The target is methylated-DNA--[protein]-cysteine S-methyltransferase from a candidate division Zixibacteria bacterium.

Target sequence: MKKIYFTEFDSGKWKIYLAASDKGVVKISYGASSKFDFFAWLEDKFPGYMFEKNDSRTSAYASNIKKYINGKIKKLDIPIDLQANGFTKKVLTKLKKVPYGKTVTYGELAAMAGNPRASRAAGTACSKNPIPLVIPCHRVIAAGGRIGKYGGGERLKRKLLENEGVLGLKD

Starting minibinder sequence: MEDKKYSKEEYEEMLKKIKKYLKKPRVKKNPRRRELFKVMKSAAEKGDDDGINAFFEEIQKPKK

Folding the sequences together gives this model.
């Protein structure tokens, strides 16, 4: 039987859903509508799998994520099982290497991924990031010091960046 | 899991997402997915909290 393990937990005001395969984390989501998005995504990517709530398999991941959101640790050293292809995979792979406390623009990320003219496609890749936090899409900002969009909402993006010492970004 | 009550705003957002999901080709080609998400759509249209909660229980179950 093929299984994906999942858990649901709170970190402050953010309710978080996390799923993992035997290889590592496959999905993180949060927000008022995230439960539907989370299971629809899993059904899409893992058809025919059982989705088993399993706190023992996922508790270390959840604990580290809570510490990270609260600024208590600077690194999420968590194994992942990234479901991405093509340019999206290239973008997310390079994004994973952006250090704590640093930011890049969408254009810089596109260049890092091998196509400096593809800033719009880099933004799309960030919107498709199934594993935010571990793949730090909150560190990607718009030109001119603008915070940009974030799938988990601007408030969480600002909190994460402020923990990292990045202040004063414009709307 | 929990027997959650849903707000009007939550129902509206769910309906928007369900309609988009049902339009996907691989969902249209999969009778199980199509039926499962159509049942959720109907529950959301009626404001049926129990139907929505049942959907979340059903999607977790092992596949035969």
């Amino acid at each position: 039987m093929k299984k994906i393990y999942f858990t649901e937990f709170d970190s402050g005001k953010w309710k978080i859903y996390l799923a993992a395969s035997d290889k590592g984390v496959v999905k993180i989501s949060y927000g008022a509508s995230s439960k539907f998005d989370f299971f629809a995504w899993l059904e899409d990517k893992f058809p025919g799998y059982m989705f088993e709530k399993n706190d023992s398999r996922t508790s270390a991941y959840a604990s580290n994520i809570k510490k990270y959101i609260n600024g208590k640790i600077k690194k999420l050293d968590i194994p992942i099982d990234l479901q991405a292809n093509g340019f999206t995979k290239k973008v997310l792979t390079k994004l994973k290497k952006v250090p704590y406390g640093k930011t890049v623009t969408y254009g810089e990320l596109a260049a890092m991924a091998g196509n400096p003219r593809a800033s719009r496609a880099a933004g799309t890749a960030c919107s498709k990031n199934p594993i935010p936090l571990v793949i730090p899409c909150h560190r990607v900002i718009a030109a001119g010091g603008r915070i940009g969009k974030y799938g988990g909402g601007e408030r969480l993006k600002r909190k994460l960046l402020e923990n990292e010492g990045v202040l004063g970004l414009k709307d | 899991m929990e027997d959650k009550k849903y707000s009007k705003e939550e129902y509206e957002e769910m309906l928007k997402k369900i309609k988009k999901y049902l339009k996907k080709p691989r969902v249209k080609k999969n009778p199980r997915r199509r039926e499962l998400f159509k049942v959720m759509k109907s529950a959301a249209e009626k404001g049926d909290d129990d139907g929505i909660n049942a959907f979340f229980e059903e999607i977790q179950k092992p596949k035969k």

All structures and outcomes described here are predictions from a structural model, and none has been verified by measurement.

Design 1 introduces I18->V, R34->K and K64->R into the binder. Only I18, lying against target F36, has a steady partner. There is reason to expect that these substitutions make binding stronger, and the design becomes the current lead. V18 still meets target F36, now joined by binder F55, so the smaller side chain may let the helices settle around that ring.

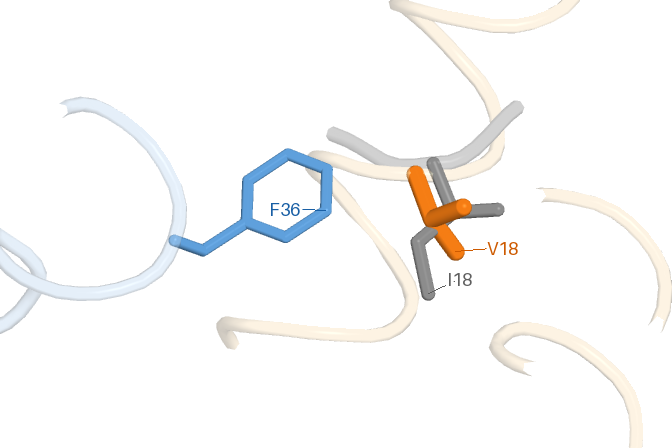
I18->V beside target F36, with the old side chain gray, the new one orange and the target blue. Only one of the repeated predictions is pictured each time, with dashes for its possible hydrogen bonds; the text counts only contacts that most of the models share.

Design 2 makes R33->L in helix 3. R33 forms salt bridges with target E43 and D44 and hydrogen-bonds to the E43 backbone. The predicted verdict is strongly detrimental, and the lead stands. Leucine touches target E43 but makes none of those polar bonds, the likely cause.

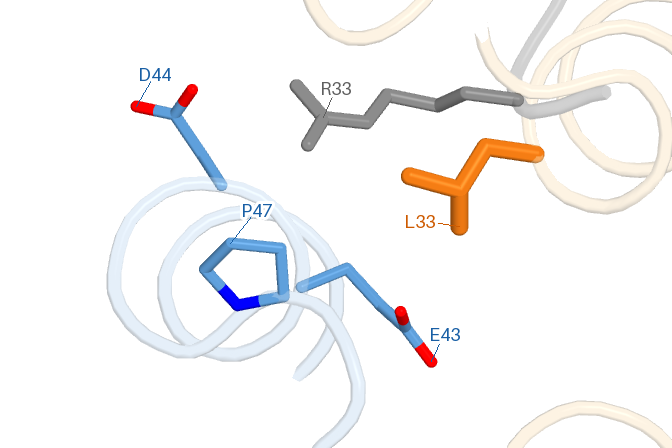
R33->L with target E43, D44 and P47.

Design 3 combines K17->S, M40->F and P62->L. K17 bonds to target S33 and D37, both K17 and M40 touch target F36, and P62 rests on target M1 and M50. Once these are introduced, the binder is predicted to become far weaker, so they are dropped. No reliable binding arrangement emerges, leaving the cause unresolved.

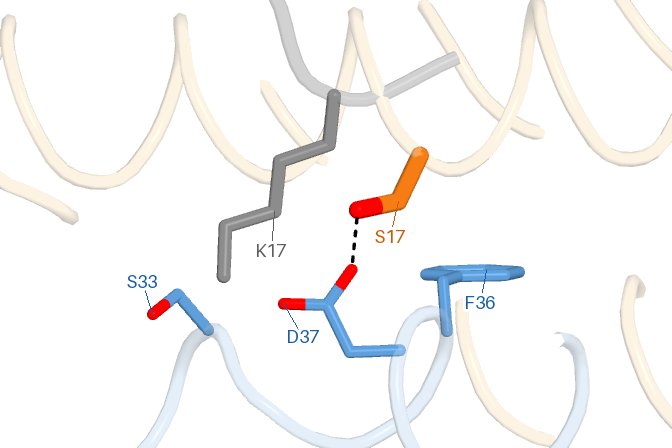
K17->S with target S33, F36 and D37.

Design 4 makes E13->F, R33->K and I59->M. E13 grazes target S33, R33 pairs with target E43 and D44, and I59 contacts target F39 and E43. Carrying these substitutions, the binder is expected to bind far worse than the current lead, which stays. The model cannot place it with confidence, so contacts offer no explanation.

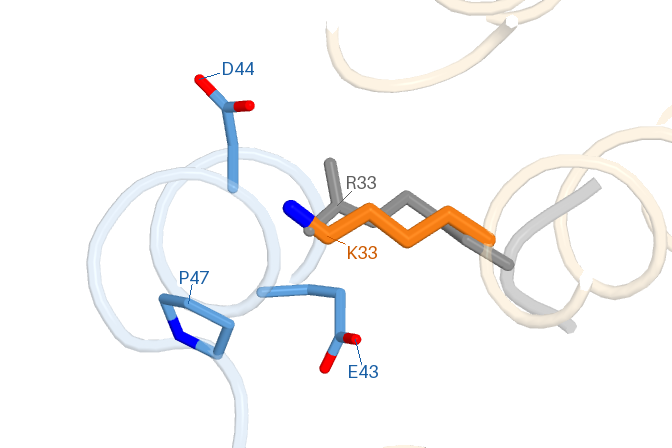
R33->K with target E43, D44 and P47.

Design 5 contains E2->T, K17->Y and R26->H, at residues that form salt bridges with target K35, D37 and D44, respectively. In this mutant, modelled target binding is greatly diminished, and the lead is unchanged. Its placement is uncertain, though removing several charge pairs together is a plausible cause.

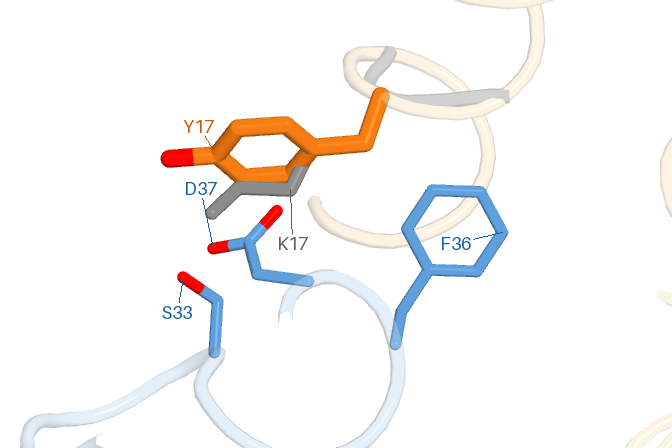
K17->Y, laid onto the earlier design's pose, with target S33, F36 and D37.

Design 6 makes E2->L, F56->I and R64->F. E2 pairs with target K35, F56 lies against target K35, F36 and F39, and R64 has no stable partner. The set is annotated as sharply reducing predicted affinity and is discarded. No dependable complex is found; loss of the F56 ring may contribute, but is not tested alone.

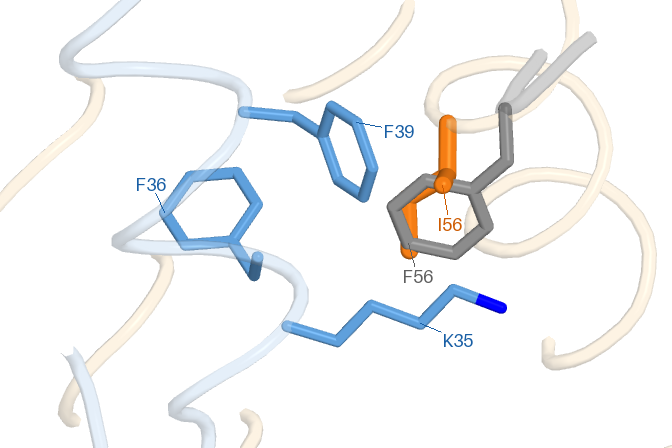
F56->I with target K35, F36 and F39.

Design 7 brings K4->E, Y11->K, Y21->W and R26->K. Y21 touches target F36 and A40, and R26 pairs with target D44 near the like-charged K45; the others lack steady contacts. There is reason to expect stronger binding, and this becomes the current lead. W21 additionally reaches target W41 and D44, while K26 keeps its salt bridge without approaching target K45. E4 pairs with target K35, though close to the acidic E8. Broader packing or better charge matching could account for the gain.

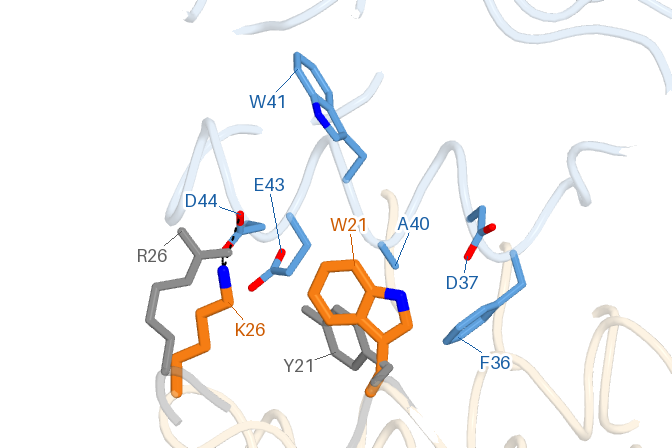
Y21->W and R26->K with target F36, D37, A40, W41, E43 and D44.

Design 8 makes E13->L, K17->R and V39->S. Of these, only K17 steadily engages the target, at F36 and D37. The computed verdict is beneficial, and all three pass into the current lead. R17 keeps the lysine's packing and salt bridge, while L13 adds a contact with target S33 that may help.

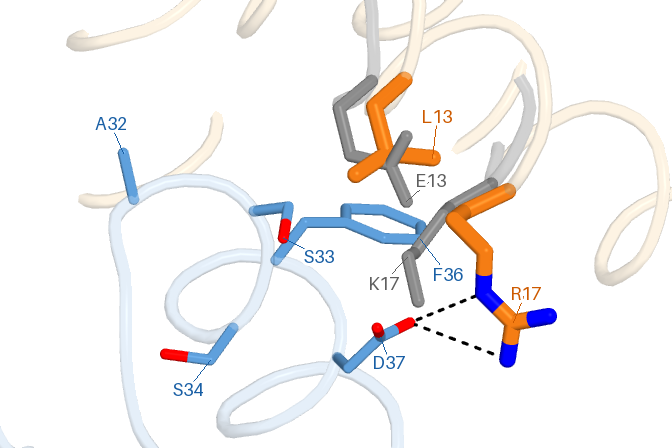
K17->R and E13->L with target A32, S33, S34, F36 and D37.

Design 9 combines K11->I, L13->A and W21->E. K11 has no stable partner, L13 touches target S33, and W21 spans target F36, A40, W41 and D44. Once these are introduced, predicted binding is neither appreciably tighter nor weaker, and the lead stands. E21 retains only target F36 and A40, but A13 adds target A32, and binder M14 and F37 meet target F36. Gains and losses may cancel.

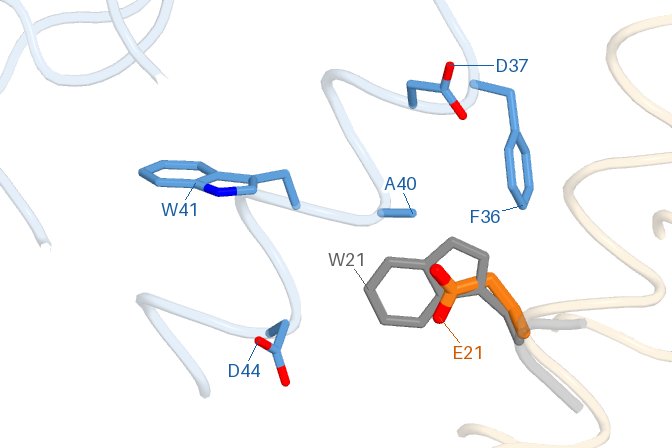
W21->E with target F36, D37, A40, W41 and D44.

Design 10 makes K11->R, R17->K and P62->L. K11 lacks a steady contact, R17 engages target F36 and D37, and P62 sits on target M1 and M50. Carrying these, the binder is modelled to bind worse than the current lead and is set aside. Both interface positions keep their partners, although binder E4 loses a salt bridge to target K15. The contacts explain little; proline's stiffening of the tail may matter.

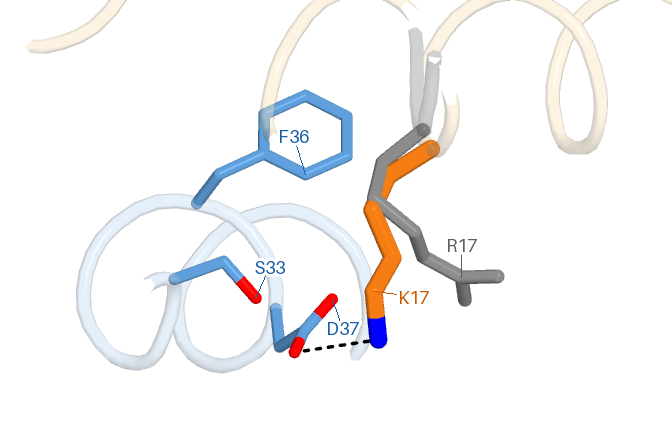
R17->K with target S33, F36 and D37.

Design 11 contains Y6->F, L13->Q, W21->E and F37->Y. Y6 brushes target K35, L13 meets target S33, W21 covers target F36, A40, W41 and D44, and F37 touches target A40. In this mutant, predicted binding is roughly preserved, and the lead stays. E21 again covers less surface, perhaps offset by a Q13 hydrogen bond to the target A32 backbone and by binder M14 and Y37 meeting target F36.

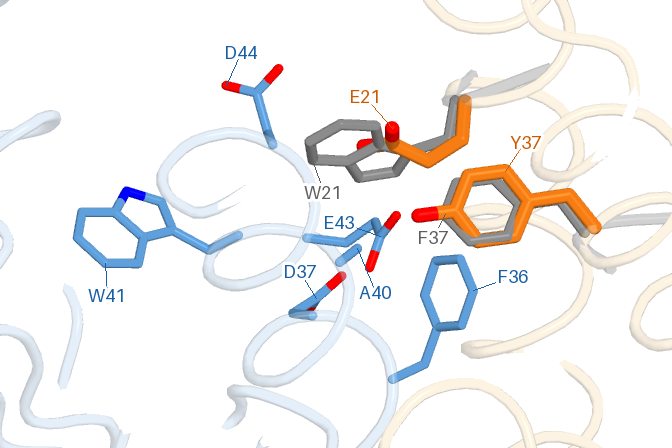
W21->E and F37->Y with target F36, D37, A40, W41, E43 and D44.

Design 12 makes V18->F, K26->N and F56->Y. V18 touches target F36, K26 pairs with target D44, and F56 contacts target K35, F36 and F39. The computed annotation is strongly affinity-reducing, so none is kept. F18 scarcely reaches target F36, N26 trades the salt bridge for a backbone hydrogen bond, and Y56 keeps its partners while bonding to the target F36 backbone. Poor fit at binder position 18 or the lost charge may outweigh the new bonds.

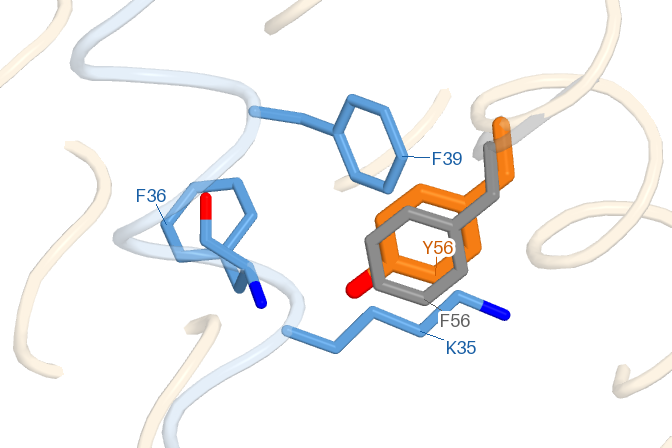
F56->Y with target K35, F36 and F39.

Design 13 introduces V18->W, F37->W, I59->Q and P62->K. V18 meets target F36, F37 target A40, I59 target F39 and E43, and P62 target M1 and M50. There is reason to expect far weaker binding, and the lead is retained. The binder shifts, with W18 against target S34, F36 and D37 and the other three losing steady contact. Added bulk and lost nonpolar packing probably disturb the fit.

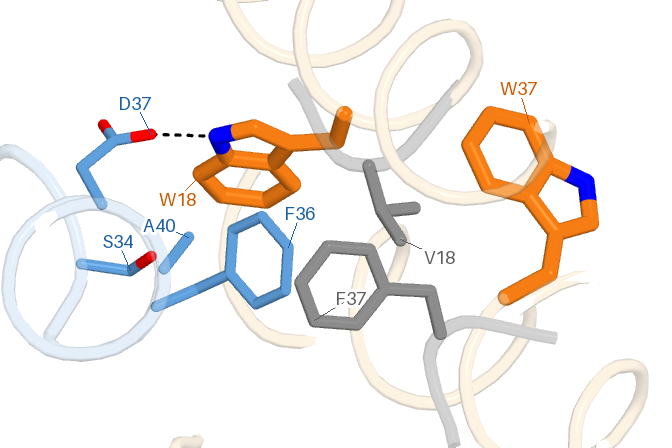
V18->W and F37->W with target S34, F36, D37 and A40.

Design 14 makes E4->D, R33->Y and P62->D. E4 pairs with target K15 and K35, R33 bonds to target E43, and P62 lies on target M1 and M50. The predicted verdict is severely detrimental, and the set is dropped. D4 loses target K15, Y33 touches target E43 without polar bonds, and D62 loses target M50. Any of these could contribute.

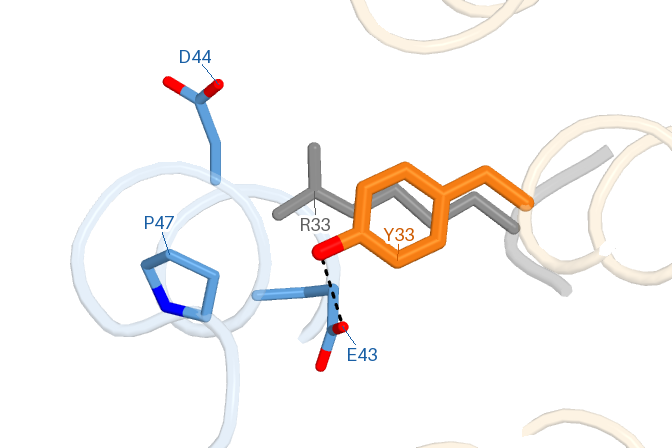
R33->Y with target E43, D44 and P47.

Design 15 alters helix 4 with F55->I, F56->M and Q60->V. Both phenylalanines touch target F36, with F56 also on target K35 and F39; Q60 contacts target F6, F39 and F51, bonding to the last backbone to backbone. Once these are introduced, the binder is expected to become weaker, and the lead stands. I55 disengages, M56 loses target F39, and V60 loses target F6 and the backbone bond. Thinner coverage of the target's aromatic patch is the likely cost.

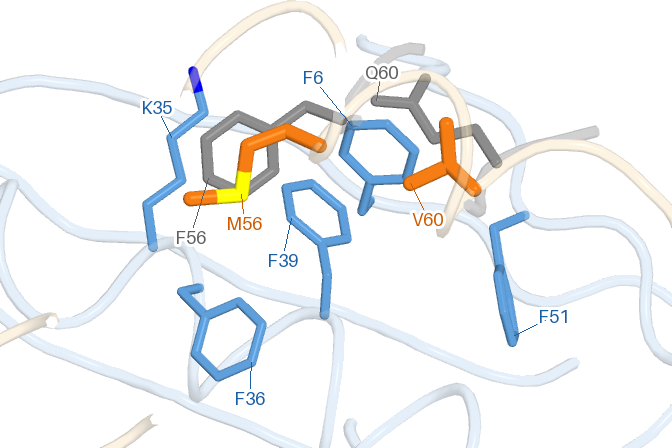
Q60->V and F56->M with target F6, K35, F36, F39 and F51.

Design 16 repeats R33->L in the current lead, where R33 bonds to target E43 but no longer to D44. Carrying it, the binder is predicted to bind much like the lead, which keeps arginine. L33 still touches target E43, and binder K26 gains a hydrogen bond to the target D44 backbone. Arginine may matter less than in design 2 because binder W21 and K26 now hold target D44 without it.

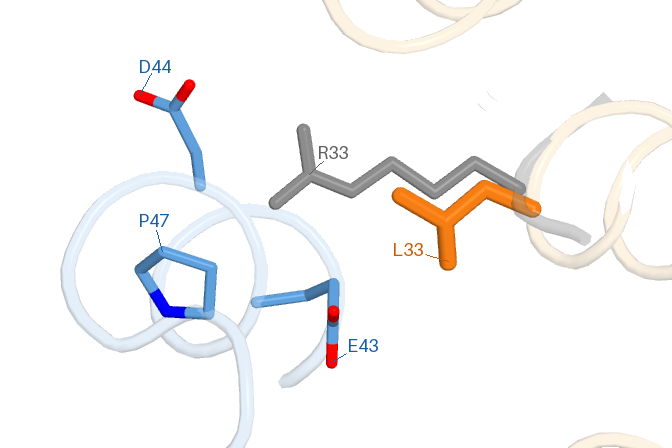
R33->L with target E43, D44 and P47.

Design 17 makes L13->A alone, where leucine rests on target S33. In this mutant, modelled binding is enhanced, and it becomes the current lead. A13 touches target A32 and S33, binder E9 pairs with target K13, and binder E9 and E10 reach target W14. The small side chain probably lets helix 1 approach more closely, a benefit that the other substitutions in design 9 may have masked.

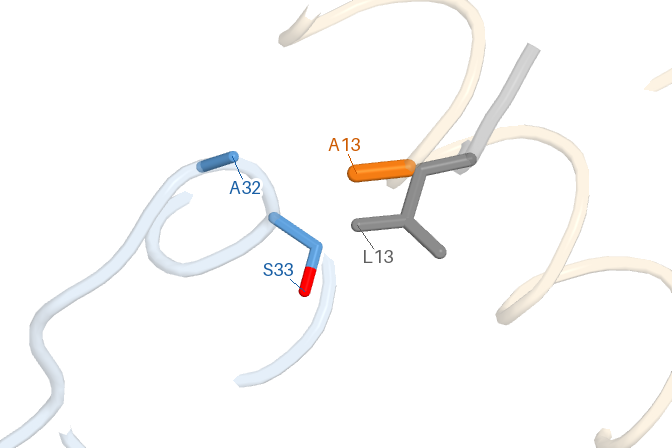
L13->A with target A32 and S33.

Design 18 makes I59->T, where isoleucine lies against target F39 and E43. It is annotated as greatly reducing predicted affinity and is not kept. T59 only skims target F39 and F51, and the contacts with target K13 and W14 disappear. Threonine is likely too small and polar for this aromatic surface.

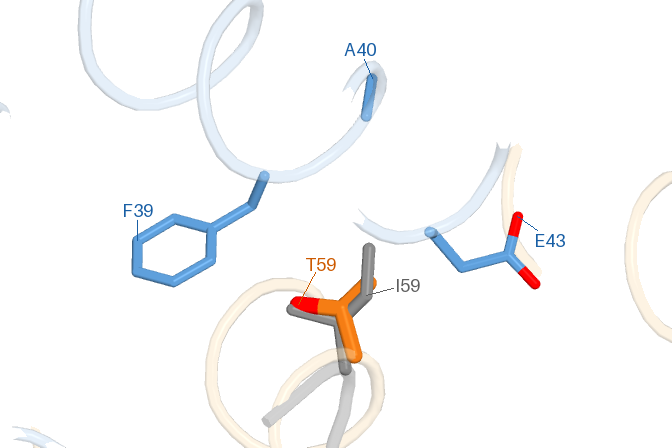
I59->T with target F39, A40 and E43.

The best overall is design 17, confidently placed and predicted to bind far better than the starting binder. It carries K4->E, Y11->K, E13->A, K17->R, I18->V, Y21->W, R26->K, R34->K, V39->S and K64->R.

Final sequence: MEDEKYSKEEKEAMLKRVKKWLKKPKVKKNPRRKELFKSMKSAAEKGDDDGINAFFEEIQKPKR

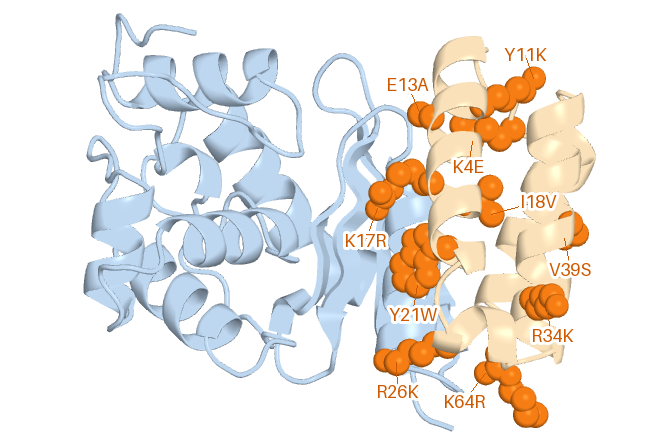
The final complex, with the target pale blue, the binder pale orange and side chains that differ from the start as orange spheres.

The predictions favor a binder that surrounds target F36, F39 and A40 with nonpolar side chains, here M14, V18, W21, F37, M40, F55, F56 and I59. The clearest preferences are for hydrophobic isoleucine over threonine at 59, and small alanine over leucine at 13. Grouped substitutions suggest keeping 18 compact, phenylalanine at 56, Q60 beside target F51 and P62 on the target methionines, whereas 21 tolerates glutamate alongside other changes.

Around this core, the predictions favor complementary charges: basic residues at binder 17, 26 and 33 facing target D37, D44 and E43, and acidic ones near target K35 and K13. The need for R33 depends on the surrounding sequence. They disfavor polar residues at 59 and, less certainly, bulky rings at 18, charges at 62 and the removal of several salt bridges at once.